Researcher: The target is a cupin domain-containing protein from Alphaproteobacteria: MQFLHLTEDNDGISHFSEVPIQMAATDFAPPAPSMPVSPSEPATALLYLVLPAGWSGEKHPSPRRQVAFCLAGQLRVEAGDGETREIGPGGIWRMEDTDGAGHTTSVIGPENVQLAIVQL

The starting nanobody is: EVQLVESGGGLVQPGGSLRLSCTASGMDFKILAMGWYRQAPGNQRELAATILGKRYREYADSVKGRFTISRDKNTVYLQMNSLKPEDTAVYYCHLLFYGINGRFARYWGQGTQVTVSS

Backbone model:
Amino acid sequence: MQFLHLTEDNDGISHFSEVPIQMAATDFAPPAPSMPVSPSEPATALLYLVLPAGWSGEKHPSPRRQVAFCLAGQLRVEAGDGETREIGPGGIWRMEDTDGAGHTTSVIGPENVQLAIVQL
Amino acid sequence: EVQLVESGGGLVQPGGSLRLSCTASGMDFKILAMGWYRQAPGNQRELAATILGKRYREYADSVKGRFTISRDKNTVYLQMNSLKPEDTAVYYCHLLFYGINGRFARYWGQGTQVTVSS
């Protein structure tokens, strides 16, 4: 498991990286067999949203630290450094570009994008 | 309720200067972007200058080196120097923010006419 990480450098320009999720064998639900579990992380809210097909947003920083889970459709995201990534179903996108140039987002293809967003 | 108050603008000769200001009120929101777009007759509204996040400044190529955007809390200023006839447009204050209700919102000012002619 990994997530796409969007972070800012000292000049306020956002960049992508791919971050492996650390997993450890854990007795999460005794007496069930152990399973790989990540460290827990505090969160403040969960929301769901739909971006219609053809939707495109203006460049902006993320409003807060958050993780988006793509449930359906396809996004294209451009970081402040100009690099683009596509995020489809099963994609995990961690946004921490909160104070600088930010990023742009557009829906690609004919389908609406469905996201779950966990705010940290 | 968020409100935008614009000031500045007017008629100026080529080579002249103007200073626009825009103040956002209606507390308890995070400003994501604040600045100006402009629209000349018959054209689409286009970015002139904006501040993204806390201090990241972005300018249209056509105004770089002549316009300077700055921000003091909820007020942005656009210093427009070396004005040209092609800068003639209505300048709209643009605010993108994230409210306490967890939603994005975009506001436009009423528009300020800038006219550069002899």

Numbering runs sequentially along each chain, with no antibody scheme. Where does the nanobody sit?

Modeller: Mainly on two target loops, Glu58 to Arg64 and Thr98 to Ala101, and it also reaches Ile13 and Gln119 on strands. Both chains have a Glu58, so I will distinguish them. Every structure and outcome here comes from a structural model, plausible but unconfirmed by measurement.

Researcher: Take L52Y in the binder's CDR2, where leucine rests against target Lys59 and Ala101.

Modeller: The mutant is a poorer predicted binder. It has no reliable placement on the target, so there are no contacts to explain why. The starting sequence remains the working design.

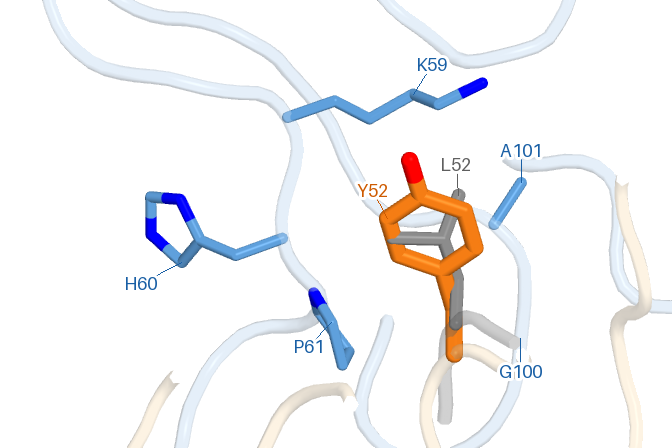
L52Y near target Lys59 and Ala101, with the old side chain gray, the new one orange and target residues blue. In every panel, a dashed line is a polar contact in that particular model; the text counts only contacts that most of the models share.

Researcher: What about K30R/L52V/Y56L/E58L? Besides Leu52, this replaces Lys30, which hydrogen-bonds to the backbone of target Pro63 and Thr98; Tyr56, which lies against target Ile13, Gly100 and Ala101; and binder Glu58, salt-bridged to target Lys59.

Modeller: Computed binding goes down sharply, and the pose becomes uncertain. Losing a charge pair while shrinking packing side chains may be responsible, but the effects cannot be separated.

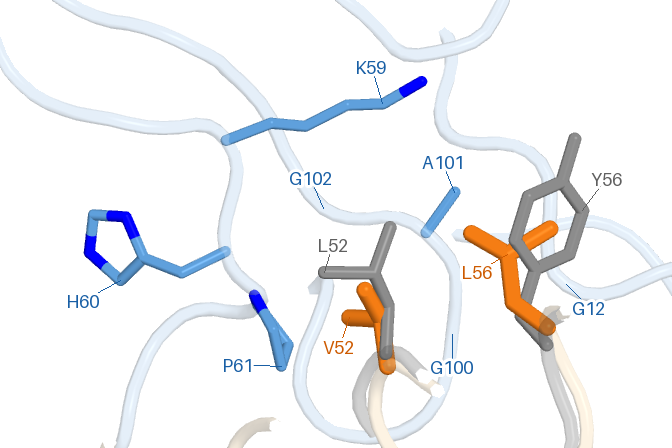
Y56L and L52V, overlaid on the earlier pose, near target Lys59, Gly100 and Ala101.

Researcher: K30L/L52M/E58Q/R106Q changes Lys30, Leu52 and binder Glu58 again, plus CDR3's Arg106, which forms a salt bridge with target Glu58.

Modeller: It underperforms badly in silico, with no dependable pose. Glutamine can hydrogen-bond but is uncharged, so giving up the salt bridges to target Glu58 and Lys59 is a plausible cause.

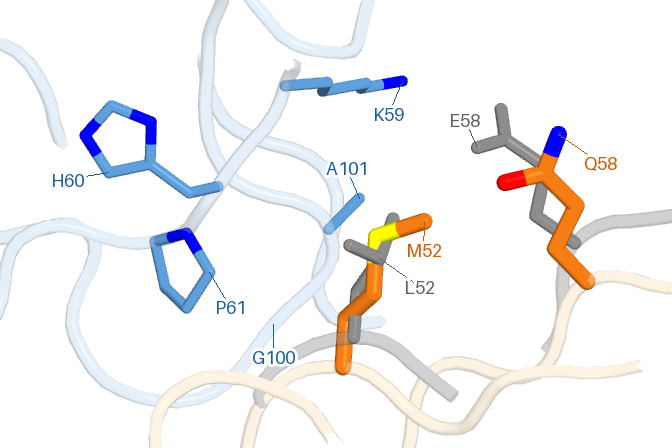
L52M and E58Q near target Lys59, Pro61 and Ala101.

Researcher: And K54R/R55K/Y98N/R106M? Lys54 holds target Asp99 through packing, a salt bridge and a backbone hydrogen bond, while Arg55 only grazes it. Tyr98 leans on target Pro63 and hydrogen-bonds to Gln119, and Arg106 pairs with target Glu58.

Modeller: The modelled interaction gets much weaker, and no clear arrangement emerges. Methionine cannot replace arginine's charge, though the other substitutions may contribute.

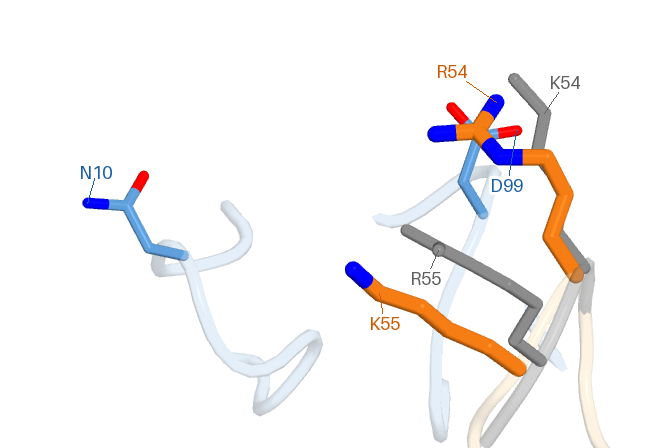
K54R and R55K, overlaid on the earlier pose, near target Asn10 and Asp99.

Researcher: How does R106K fare alone, at that same bridge to target Glu58?

Modeller: Computed binding goes up, and this becomes the working design. Lys106 keeps the salt bridge. Its smaller charged tip may fit more comfortably, although the contacts do not reveal the advantage.

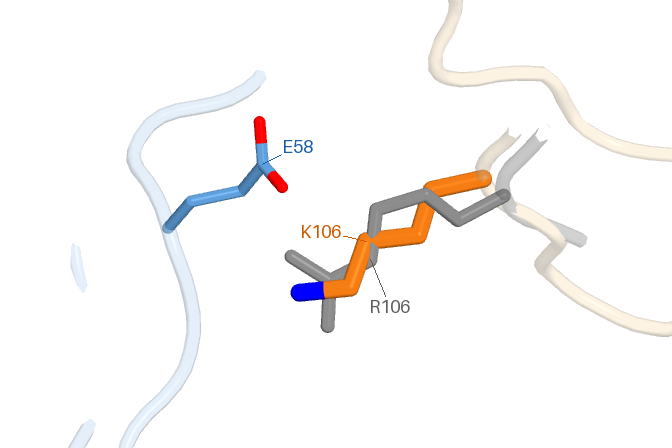
R106K beside target Glu58.

Researcher: Consider D28I/R57P/N101D/F104Y. Of these binder residues, only Phe104 has steady contacts, against target His60 and Pro63.

Modeller: This one underperforms in silico. Tyr104 keeps that packing, and the other new residues make no lasting contact. Binder Phe29 gains target Arg64, and Lys30 trades its Pro63 hydrogen bond for a bridge to Asp99, while Leu96 leaves target Glu58. That suggests a small, unfavorable shift of the interface.

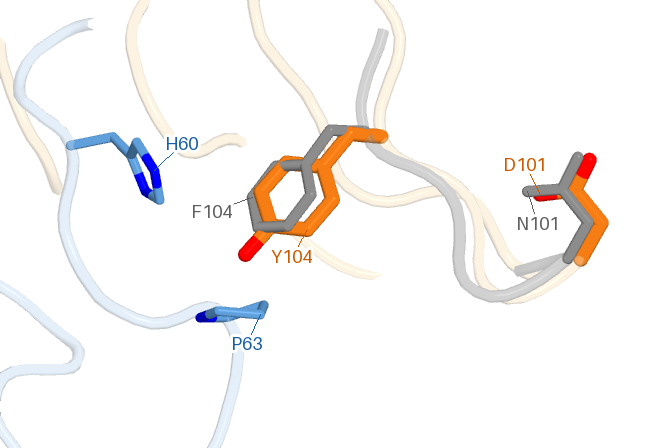
F104Y and N101D, with target His60 and Pro63.

Researcher: What does E58W do to the binder, given that this glutamate pairs with target Lys59?

Modeller: It makes a far poorer predicted binder, without a trustworthy pose. As a lone substitution, it shows that the position matters. Tryptophan probably costs the charge pairing and may also crowd the site.

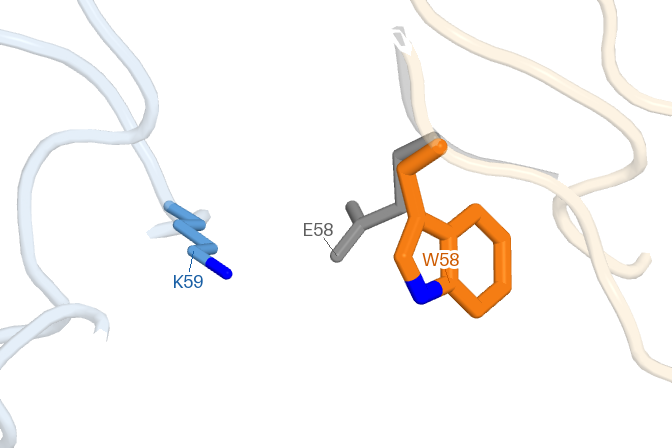
E58W, overlaid on the earlier pose, beside target Lys59.

Researcher: In G53V/R55H/F104L/K106H, binder Gly53 brushes target Pro61, Asp99 and Gly100, and Arg55 brushes Asp99. Phe104 covers target His60 and Pro63, and Lys106 bridges to target Glu58.

Modeller: Computed binding drops steeply, and the placement is unresolved. Valine may not fit where glycine sat, and mostly neutral histidine is a weak partner for glutamate. Neither explanation is isolated.

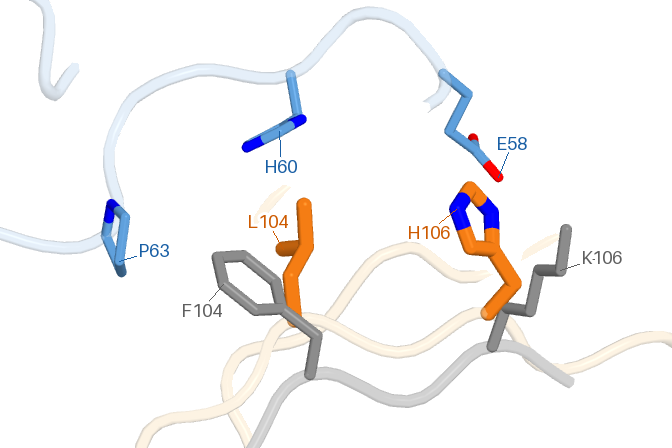
F104L and K106H, overlaid on the earlier pose, near target Glu58, His60 and Pro63.

Researcher: How about L52I/K54R? The leucine meets target Lys59 and Ala101, and the lysine meets target Asp99.

Modeller: The modelled interaction becomes far weaker, leaving no credible pose. Both swaps preserve chemical class, so shape may matter: isoleucine branches near the backbone, and arginine has a broader tip. Either could be responsible.

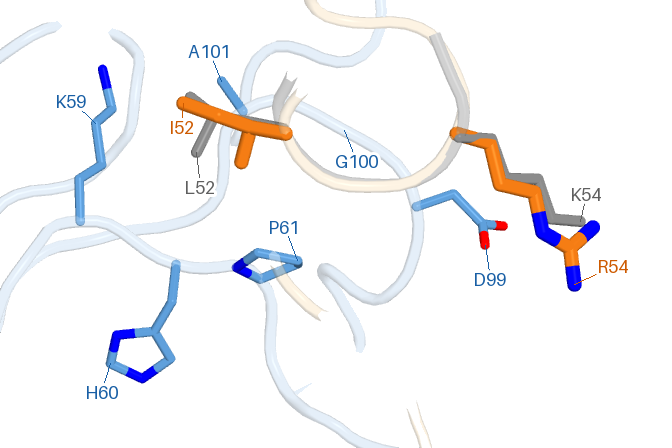
L52I and K54R near target Lys59, Asp99 and Ala101.

Researcher: Y56W/E58D changes the binder's ring against target Ile13, Gly100 and Ala101, and its acid opposite target Lys59. What happens?

Modeller: The mutant underperforms by a wide margin in silico. Trp56 retains the packing and adds target Asp11, but Asp58 has no stable contact. Aspartate is one carbon shorter and probably cannot reach Lys59, though tryptophan could share the blame.

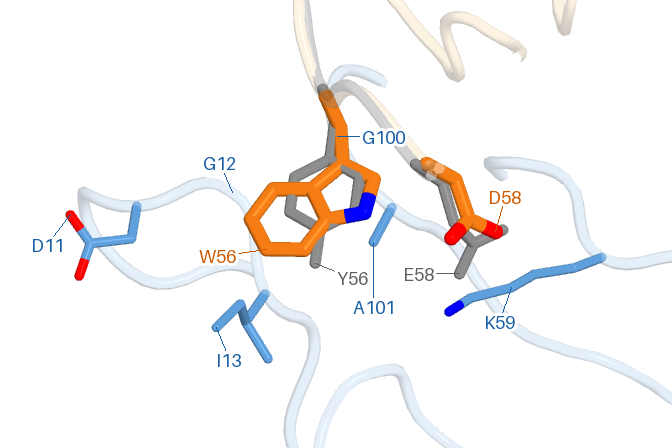
Y56W and E58D near target Asp11, Ile13, Lys59 and Ala101.

Researcher: Y98G removes the binder side chain that contacts target Pro63 and Gln119.

Modeller: Computed binding is essentially unchanged, and the working design keeps tyrosine. Gly98 only skims Pro63 and loses the Gln119 hydrogen bond, while Lys30 gains a bridge to target Asp99. Either that compensates, or the tyrosine contributes little.

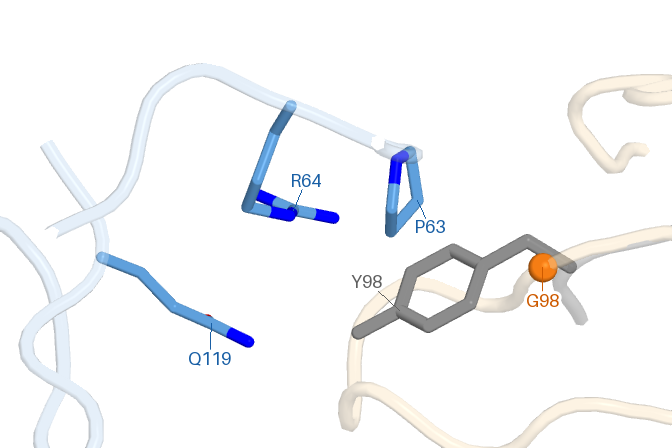
Y98G near target Pro63, Arg64 and Gln119.

Researcher: And K30R/K54R/Y56L/Y98G? Along with Tyr98, it alters Lys30 at the target's Pro63 backbone, Lys54 at Asp99, and Tyr56 at Ile13, Gly100 and Ala101.

Modeller: It is a much poorer predicted binder, with no settled pose. Since Y98G is tolerated alone, suspicion falls on the others, each of which has already appeared in an unfavorable combination.

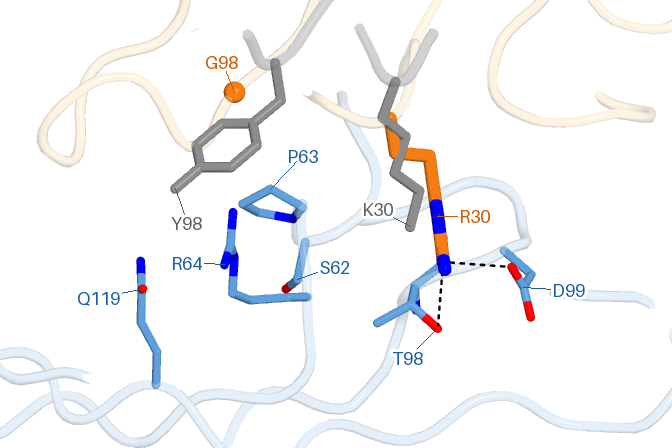
K30R and Y98G near target Pro63, Thr98, Asp99 and Gln119.

Researcher: What of L32R in CDR1? Leucine nestles against target His60, Pro61 and Pro63.

Modeller: Computed binding falls a long way, and the model cannot place the nanobody with confidence. This patch of rings probably suits a compact nonpolar side chain, whereas arginine brings extra length and a charge that is costly to bury.

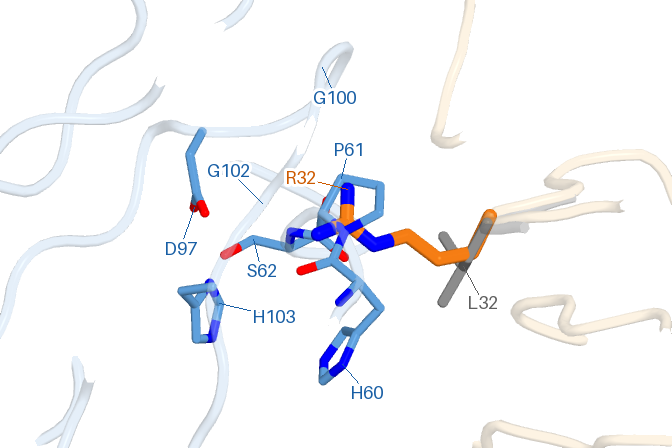
L32R, overlaid on the earlier pose, near target His60, Pro61 and Asp97.

Researcher: A33V/R103F changes two binder residues with no regular target contact.

Modeller: The modelled interaction gets stronger, and both substitutions enter the working design. Val33 now presses against target His60, and binder His94 picks up target Glu58. Phe103 makes no steady contact. Valine filling space beside His60 is the likelier explanation, but an indirect effect of phenylalanine remains possible.

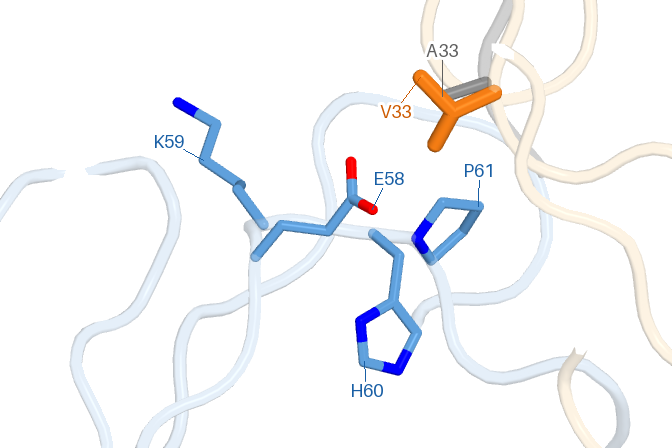
A33V near target Glu58, Lys59, His60 and Pro61.

Researcher: Then take D28T/V33A/L52Y/N101D. Val33 touches target His60 and Leu52 touches target Lys59 and Ala101, while binder Asp28 and Asn101 have no steady partner.

Modeller: Computed binding goes down. Ala33 loses His60, and binder His94 and Leu96 leave target Glu58, although Lys106 regains its bridge there, which had lapsed in the working design. Tyr52 keeps leucine's partners. This fits a useful role for Val33 without proving it.

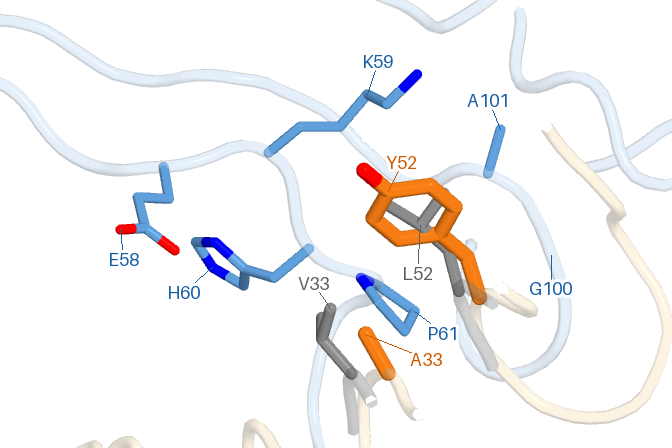
L52Y and V33A near target Lys59, His60 and Ala101.

Researcher: How does L32F/R55K do? In the working design, Leu32 sits against target Pro61 and Pro63, and Arg55 just reaches target Asp99.

Modeller: It underperforms heavily in silico, and no convincing pose is found. Phenylalanine is nonpolar but bulkier and stiffer than leucine, so, like arginine, it may overfill this spot. R55K also appeared in an earlier unfavorable mutant, so it cannot be cleared.

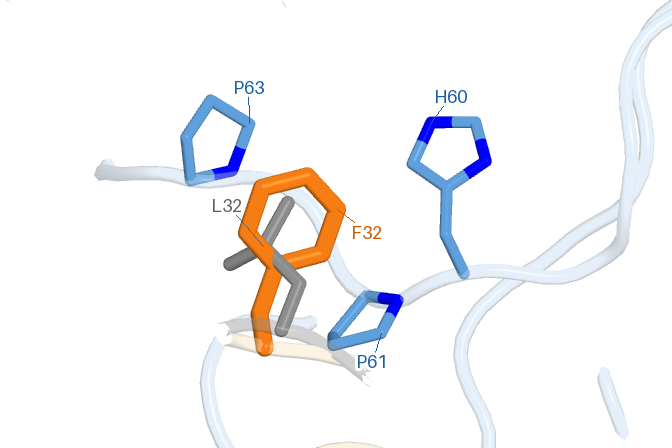
L32F near target His60, Pro61 and Pro63.

Researcher: What about L52Y/R57I? Leu52 still lies on target Lys59 and Ala101, and Arg57 has no consistent contact.

Modeller: The modelled interaction stays about level, so neither is kept. Tyr52 packs where leucine did, and Ile57 finds no partner. Binder Leu32 recovers its lapsed contact with target His60, while His94 loses target Glu58. Tyrosine's effect seems to depend on the surrounding sequence, since it was unfavorable in the starting design.

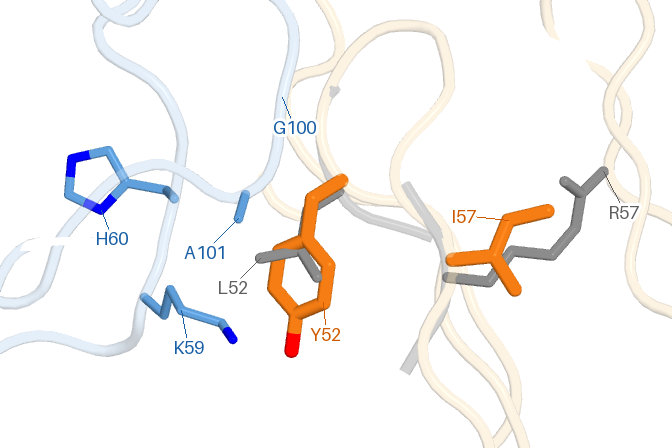
L52Y and R57I, with target Lys59, His60, Gly100 and Ala101.

Researcher: And L52Y/N101D/F104I/A105S? Leu52 contacts target Lys59 and Ala101, Phe104 contacts target His60 and Pro63, and binder Asn101 and Ala105 touch nothing consistently.

Modeller: This mutant is a better predicted binder and becomes the working design. Tyr52 keeps the same partners, Ile104 holds His60 but lets go of Pro63, and Asp101 and Ser105 make no steady contact. Binder Leu32 regains target His60 and Lys106 regains its bridge to target Glu58, while His94 stops packing there. The smaller isoleucine may let CDR3 settle more snugly, but no single substitution can take the credit.

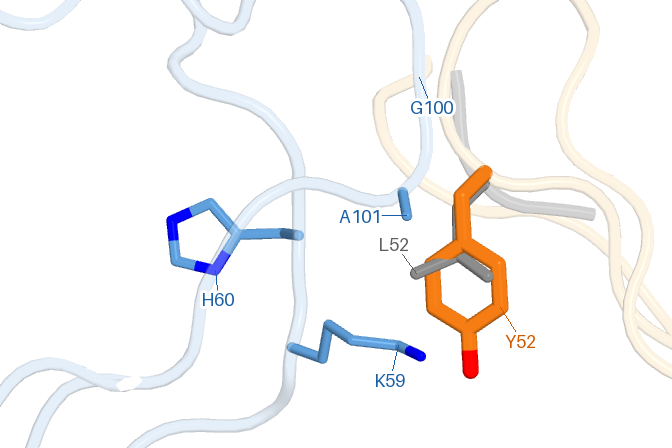
L52Y near target Lys59, His60, Gly100 and Ala101.

Researcher: Which design comes out best overall?

Modeller: That last one, carrying A33V/L52Y/N101D/R103F/F104I/A105S/R106K relative to the start. Its computed binding is far stronger than the starting nanobody's, though the modelled interface is only moderately confident. Its sequence is: EVQLVESGGGLVQPGGSLRLSCTASGMDFKILVMGWYRQAPGNQRELAATIYGKRYREYADSVKGRFTISRDKNTVYLQMNSLKPEDTAVYYCHLLFYGIDGFISKYWGQGTQVTVSS

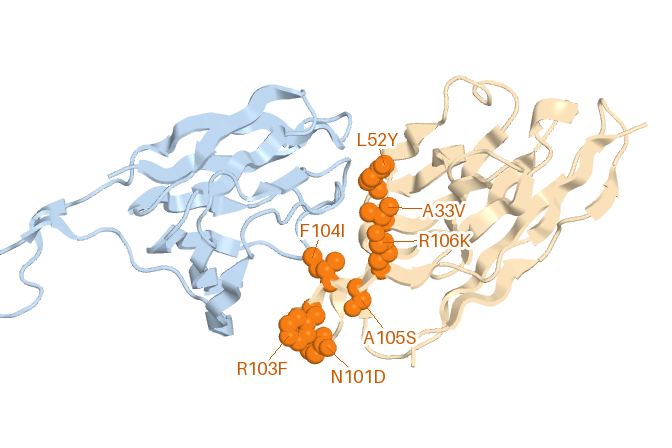
The whole final complex, with the target pale blue, the binder pale orange and the side chains that differ from the start shown as orange spheres.

Researcher: So what does this target want from a binder?

Modeller: The predictions favor nonpolar packing around target His60, Pro61 and Pro63, flanked by matched charges. Binder Leu32, Val33, Leu96 and Ile104 supply the packing, all with aliphatic side chains of modest size. Binder Glu58 reaches target Lys59, Lys54 pairs with target Asp99, and Lys106 pairs with target Glu58, which also hydrogen-bonds to binder His94. Lys30 hydrogen-bonds to the target's Pro63 backbone, and Tyr56 covers target Ile13, Gly100 and Ala101. Position 52 takes leucine or, in the right context, tyrosine, while Tyr98 appears dispensable despite its contacts.

The predictions disfavor a charged or bulky residue at binder position 32, a shorter or uncharged one at 58, and loss of the positive charge at 106. Arginine at 30 or 54 also looks risky. Apart from L32R and E58W, those warnings rest on combined substitutions, so they remain tentative.